# Substitutions in a minibinder against glucose-1-phosphatase

The target was bacterial glucose-1-phosphatase, an enzyme that removes phosphate from glucose 1-phosphate.

Target sequence, possibly only part of the enzyme: MTLNIASLLTALQFKPYQLPGQYERTPIGGNILFQRWHDKNSNRDLLKVEYVYQSAEQLRNGDVLTLKHPPKRVTLQLEGCPTDANGYCSWDKFSEVLNEAVK

The site combined an exposed strand edge with a largely hydrophobic helical surface. The binder was a 78-residue miniprotein.

Starting sequence: DAHLLRQLIRLIQPVLENPDEVAAAAEGAEEVEILPGVRVPAHIIRRVRDSGGRTLEVELSLSNADIEEIARAIERAQ

Computed backbone of the complex, before any changes:
Amino acid sequence: MTLNIASLLTALQFKPYQLPGQYERTPIGGNILFQRWHDKNSNRDLLKVEYVYQSAEQLRNGDVLTLKHPPKRVTLQLEGCPTDANGYCSWDKFSEVLNEAVK
Amino acid sequence: DAHLLRQLIRLIQPVLENPDEVAAAAEGAEEVEILPGVRVPAHIIRRVRDSGGRTLEVELSLSNADIEEIARAIERAQ
């Protein structure tokens, strides 16, 4: 059995996404980042999920990831946790998604 | 297998729900126990504080290699 990023994203019902500069859905060397943020203005916790990866060009050239050659980032969206314009969704909604997925 | 996938998802919850406790346990360690008998590499749990209107409380970073390692840890605990 193969447990990987793709199976995790499917299980949590992430929406279809594209990674500009890449041809694969889960390119080699990529990471999925689950981030819990606290918003001081609203006093609410938020979730942001990013896919961090290197483009096919970066991988082919052997780029060293630096401030000049940073990795690419795409914010992902979940069906059960609608995101705002900046890609954040409700922490409480995300908690419900996790609870449902483990049943 | 749906069983292993459910266990991976169950691991994500306590990391993100208890950021201070989990980040403190991961500090200075090579591994941290997230679920009974399941130890994961500490480097997947990160903490960065920002100034301004929002602060990042905890970040869980997973590569395919990390997930493979976690899957093995889950299998050994069972």

The binder's third strand paired with the target's backbone at Ile32, Phe34 and Arg36, while its first helix lay against target residues including Leu3, Leu8, Trp91, Leu98 and Val102. All structures, and every verdict on binding, came from computation rather than experiment. Each candidate was built from and compared with the working design, the best sequence up to that point.

## Proline in place of Leu56

Proline in place of Leu56 greatly improved predicted binding. The leucine, in the loop before the binder's third strand, had rested against target Gln35 and Trp37, whereas proline only grazed Trp37. Those contacts did not explain the gain, but proline's ring restricts the backbone and may have readied the strand for pairing. This candidate became the working design.

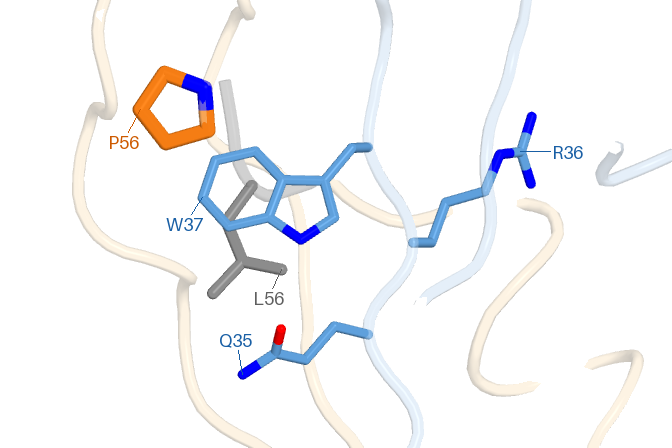
Proline (orange) in place of Leu56 (gray), with target Gln35, Arg36 and Trp37 in blue. Here and below, any dashes link polar atoms that lie close in one sampled model; the discussion ignores those that don't recur across predictions.

## Alanine in place of Glu59, glycine in place of Ala71

Alanine in place of Glu59, with glycine in place of Ala71, left predicted binding essentially unchanged. On the strand, alanine gave up a hydrogen bond to target Gln35 but still lay against it and Leu33. Position 71, in the binder's third helix, brushed target Leu3 either way. Neither substitution was kept.

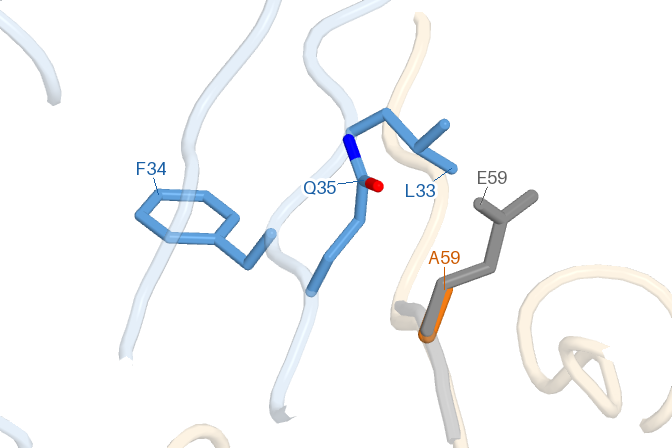
Alanine in place of Glu59, beside target Leu33, Phe34 and Gln35.

## Valine in place of Leu8

With valine in place of the binder's Leu8, predicted binding was about the same. This first-helix leucine had met target Leu3 and Leu8; the shorter valine hardly reached Leu3. New contacts from binder Leu4 and Leu5 may have compensated. Leucine stayed.

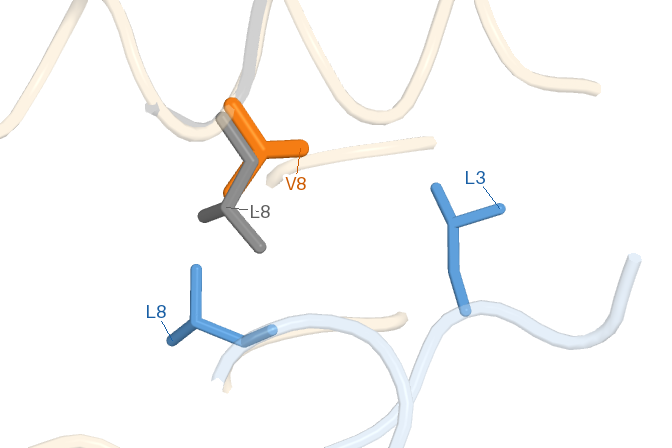
Valine in place of binder Leu8, near target Leu3 and Leu8.

## Valine in place of Leu16, aspartate in place of Glu68

Valine in place of Leu16 and aspartate in place of Glu68 together reduced predicted binding. From the first helix, leucine had reached target Phe34, Arg36 and Trp91. Valine instead met Trp91, Phe94, Ser95 and Leu98, leaving the target's strand for its helix. In the third helix, aspartate skimmed target Leu3, where glutamate had no lasting contact. Either substitution could have been responsible, and both were dropped.

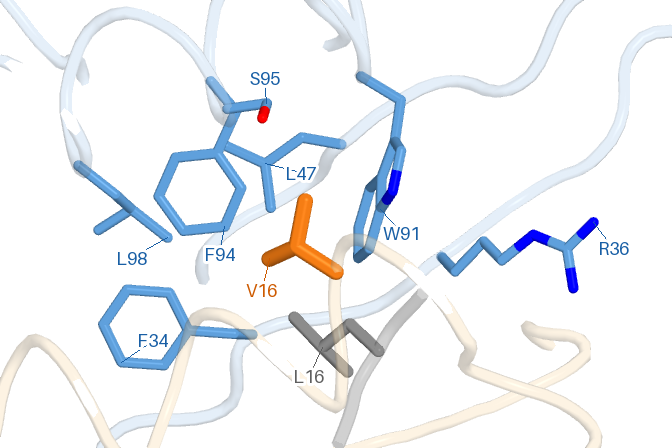
Valine in place of Leu16, among target Phe34, Arg36, Trp91 and Phe94.

## Isoleucine in place of Arg6, tyrosine in place of Val58

Combining isoleucine in place of Arg6 with tyrosine in place of Val58 sharply reduced predicted binding. Helix position 6 still touched target Val102, and strand position 58 kept its backbone hydrogen bond to target Arg36, so the contacts offered little explanation. The pair was discarded.

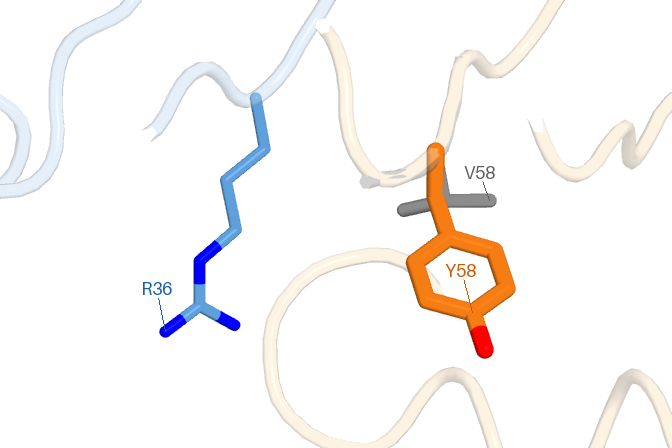
Tyrosine in place of Val58, beside target Arg36.

## Tryptophan in place of Leu60

Tryptophan in place of Leu60 made little difference to predicted binding. This strand position retained its backbone hydrogen bond to target Phe34. Elsewhere, binder Arg54 lost its salt bridge to target Asp39, suggesting that the bridge was dispensable or offset by new hydrogen bonds from the first helix. The working design kept leucine.

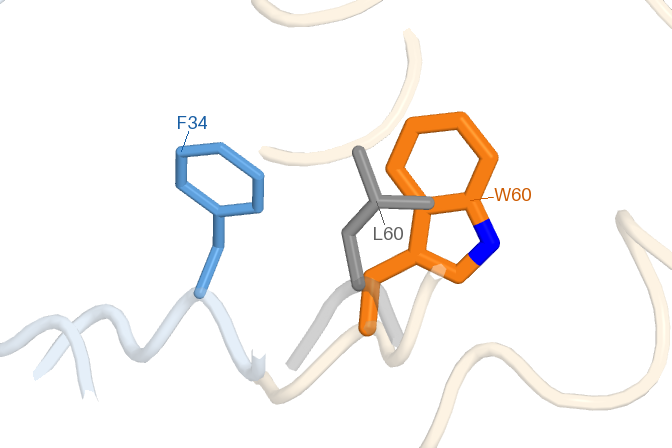
Tryptophan in place of Leu60, beside target Phe34.

## Tryptophan in place of Leu4, valine in place of Arg49

The candidate with tryptophan in place of Leu4 and valine in place of Arg49 showed reduced predicted binding. Early in the first helix, tryptophan traded a glancing contact with target Leu3 for packing against Met1. Loop position 49 had no persistent target contact in either form. The cause was unclear, and neither was adopted.

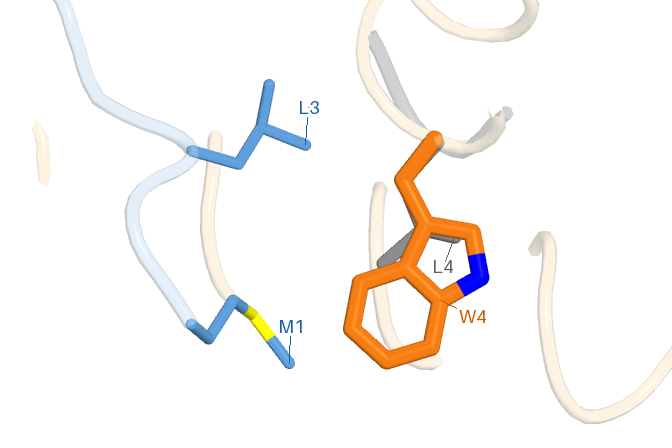
Tryptophan in place of Leu4, near target Met1 and Leu3.

## Valine in place of Leu16, alanine in place of Arg54

Valine in place of Leu16, now with alanine in place of Arg54, reduced predicted binding. Valine again shifted toward the target's helix. In the loop, alanine lost arginine's salt bridge to target Asp39 and its packing against Leu46 and Tyr88, and only grazed Trp37. Both were set aside. Valine, shared by two weaker candidates, was the likelier cause, although it was never tested alone.

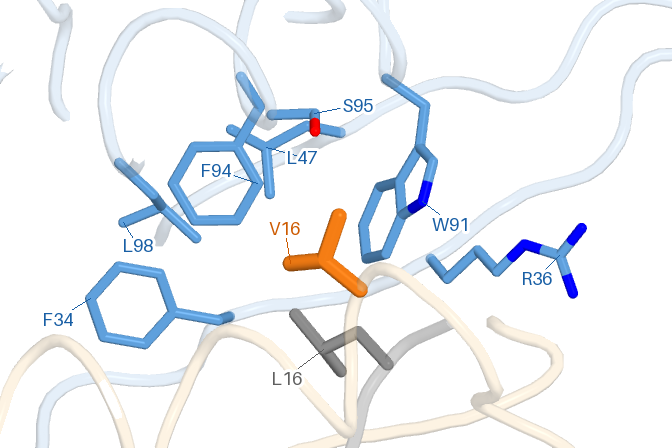
Valine in place of Leu16, with target Phe34, Arg36, Trp91 and Leu98.

## Tyrosine in place of Glu57

With tyrosine in place of Glu57, predicted binding was effectively unchanged. This strand glutamate had formed a salt bridge with target Arg36 and touched His38, but sat near the negatively charged Asp45. Tyrosine simply lay against Arg36, so lost attraction and relieved repulsion may have cancelled. It was not retained.

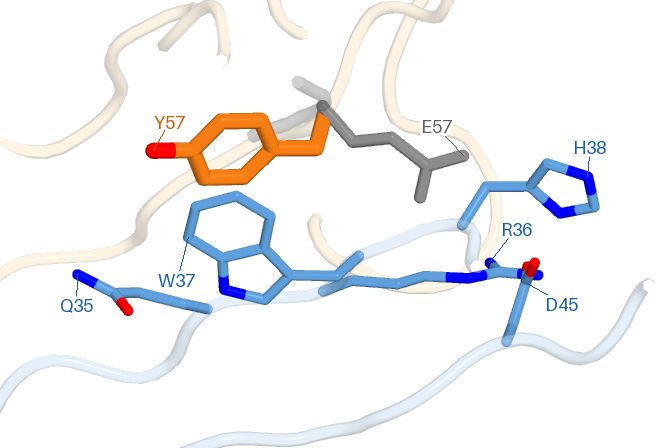
Tyrosine in place of Glu57, near target Arg36, His38 and Asp45.

## Glycine in place of Thr55, leucine in place of Glu57

Glycine in place of Thr55, together with leucine in place of Glu57, improved predicted binding. In the loop, glycine gave up threonine's hydrogen bonds to target His38 and Lys40. Leucine made a backbone hydrogen bond to target Arg36 and nestled against Arg36, Trp37 and His38. Broader packing without a charge near Asp45 plausibly helped, though glycine's flexibility may also have contributed. Both entered the working design.

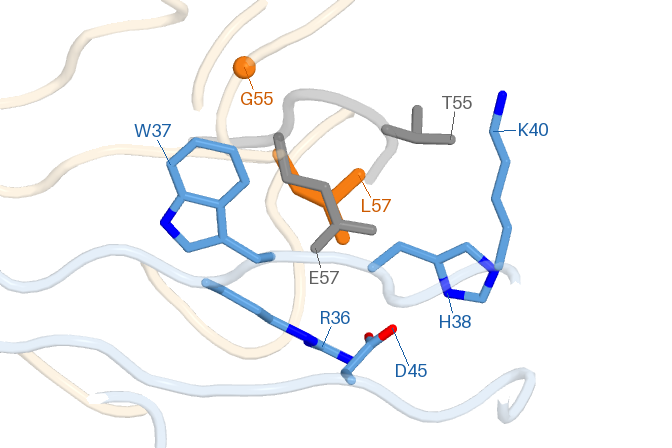
Leucine in place of Glu57 and glycine in place of Thr55, with target Arg36, Trp37, His38, Lys40 and Asp45.

## Leucine in place of Gln13, lysine in place of Leu60

With leucine in place of Gln13 and lysine in place of Leu60, predicted binding was greatly reduced. Helix position 13 still touched target Leu98 but lost its hydrogen bond to Asn99. Lysine preserved strand pairing with target Phe34 but no longer packed against it. The missing bond, a charge beside a hydrophobic surface, or both could have been costly. Neither was kept.

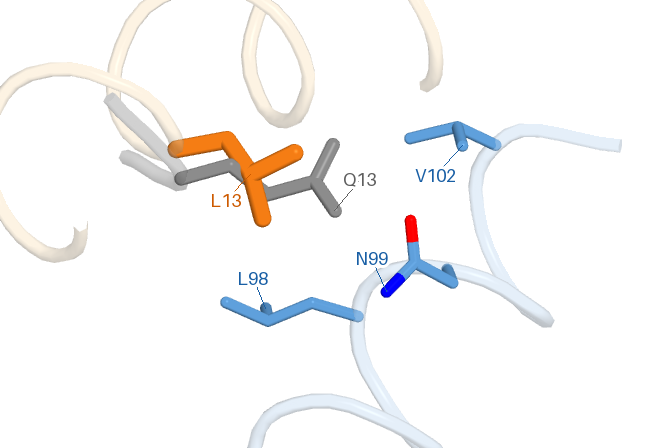
Leucine in place of Gln13, beside target Leu98, Asn99 and Val102.

## Histidine in place of Leu57

Histidine in place of Leu57 reduced predicted binding severely. The backbone hydrogen bond to target Arg36 and the packing against His38 disappeared, leaving faint contact with Arg36 and Trp37. The rigid, polar ring apparently fitted this stretch of strand poorly, and leucine remained.

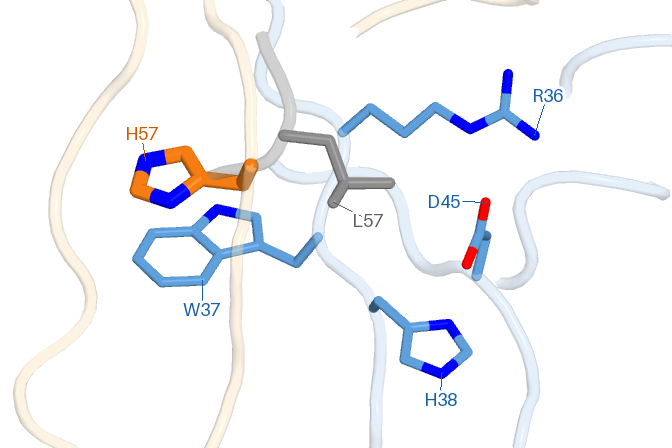
Histidine in place of Leu57, near target Arg36, Trp37 and His38.

## Valine in place of Ala23, glutamine in place of Glu59

Pairing valine in place of Ala23 with glutamine in place of Glu59 reduced predicted binding. Position 23, in the second helix, never engaged the target steadily. Glutamine held on to target Leu33 but lost both packing and hydrogen bonding with Gln35. Since alanine had earlier shed that bond without evident cost, the lost packing or the valine seemed likelier causes. Both substitutions were dropped.

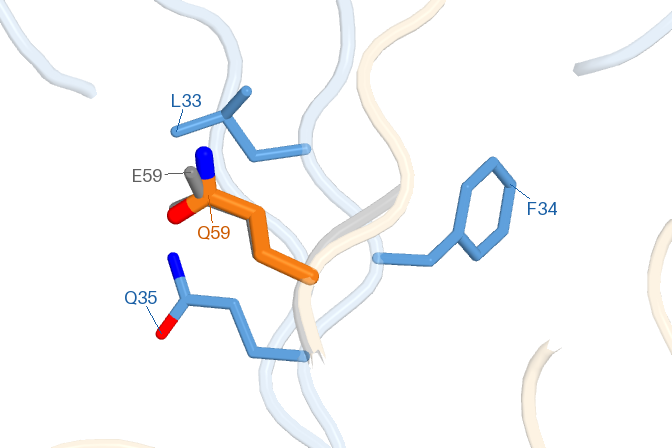
Glutamine in place of Glu59, beside target Leu33, Phe34 and Gln35.

## Isoleucine in place of Val48

Isoleucine in place of Val48 left predicted binding practically unchanged. Neither residue at this loop position made lasting contact with the target, which probably explained the tolerance. Valine stayed.

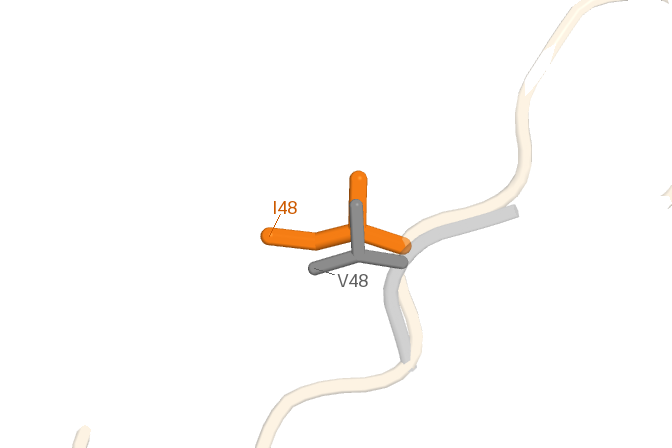
Isoleucine in place of Val48, with no target residue near enough to draw.

## Glutamine in place of Leu57

With glutamine in place of Leu57, predicted binding was reduced. Glutamine kept the strand pairing and contact with target His38, and added a hydrogen bond to Arg36, but no longer packed against Arg36 or Trp37. Nonpolar contact seemed worth more here than the extra bond, and leucine was retained.

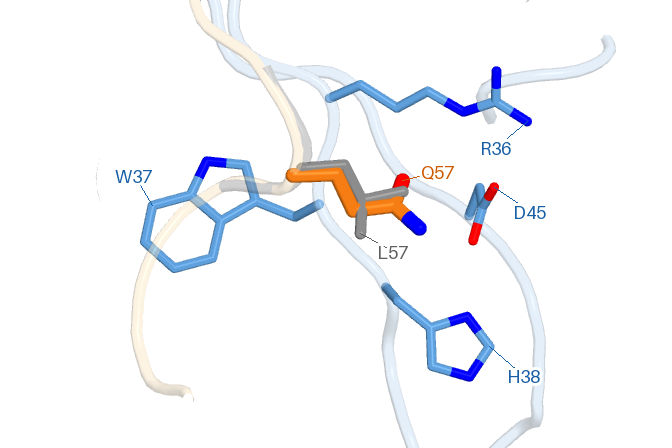
Glutamine in place of Leu57, near target Arg36, Trp37 and His38.

## Aspartate in place of Asn64

Aspartate in place of Asn64 reduced predicted binding. Both residues, in the third helix, touched target Ile5 and hydrogen-bonded to its backbone, so local contacts did not explain the result. Partly burying a charge may have carried a penalty. Asparagine stayed.

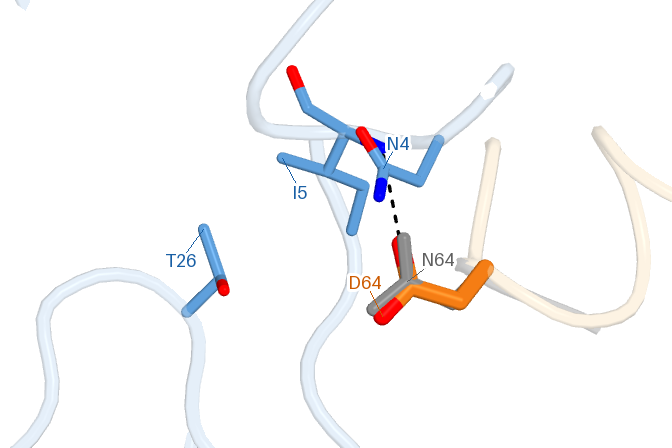
Aspartate in place of Asn64, with target Asn4, Ile5 and Thr26.

## Tryptophan in place of Leu5

The candidate with tryptophan in place of Leu5 had reduced predicted binding. This first-helix leucine had spanned target Leu3 and Ala11. Tryptophan kept only Ala11, and binder Ile12 lost contact with target Leu98, suggesting that the bulky ring disturbed the helix's seating. It was not adopted.

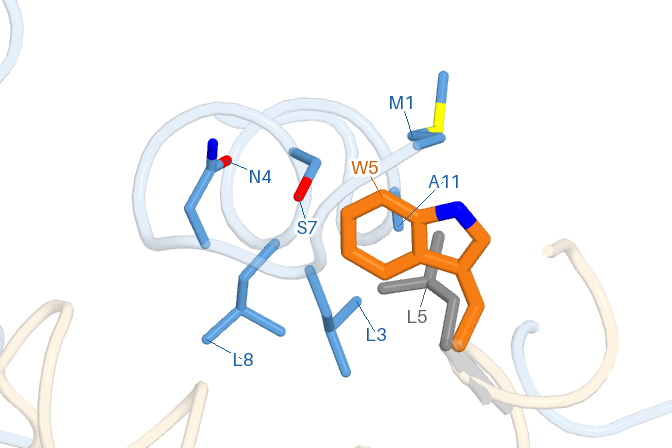
Tryptophan in place of Leu5, among target Leu3, Ser7, Leu8 and Ala11.

## What the target wants from a binder

The best design carried glycine in place of Thr55, proline in place of Leu56 and leucine in place of Glu57. Its predicted binding was greatly improved over the start, and its interface was modelled with confidence.

Final sequence: DAHLLRQLIRLIQPVLENPDEVAAAAEGAEEVEILPGVRVPAHIIRRVRDSGGRGPLVELSLSNADIEEIARAIERAQ

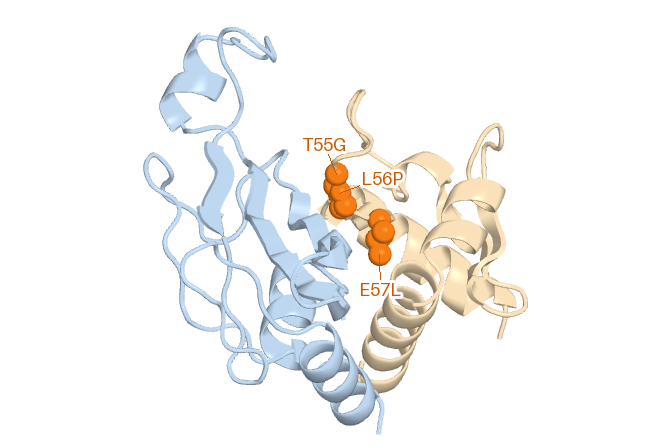
The final complex, with the target pale blue, the binder pale orange and side chains that differ from the start as orange spheres.

The predictions favored a binder strand, from position 57 to 62, paired with target Ile32, Phe34 and Arg36. The gains came at its entrance: proline at 56, then glycine at 55 together with leucine at 57, whose nonpolar side chain covered target Arg36 through His38. Binder position 60 accepted either leucine or tryptophan.

On the helical side, the favored design presented aliphatic Leu5, Leu8, Ile9, Ile12 and Leu16 to the target's hydrophobic surface. Its neutral amides, Gln13 and Asn64, supplied hydrogen bonds to target Asn99 and Ile5, respectively.

In the binder, the predictions argued against histidine or glutamine at 57, aspartate at 64, tryptophan at 5 and probably valine at 16. Isoleucine at 6 with tyrosine at 58, and leucine at 13 with lysine at 60, were strongly disfavored, although these were judged only as pairs.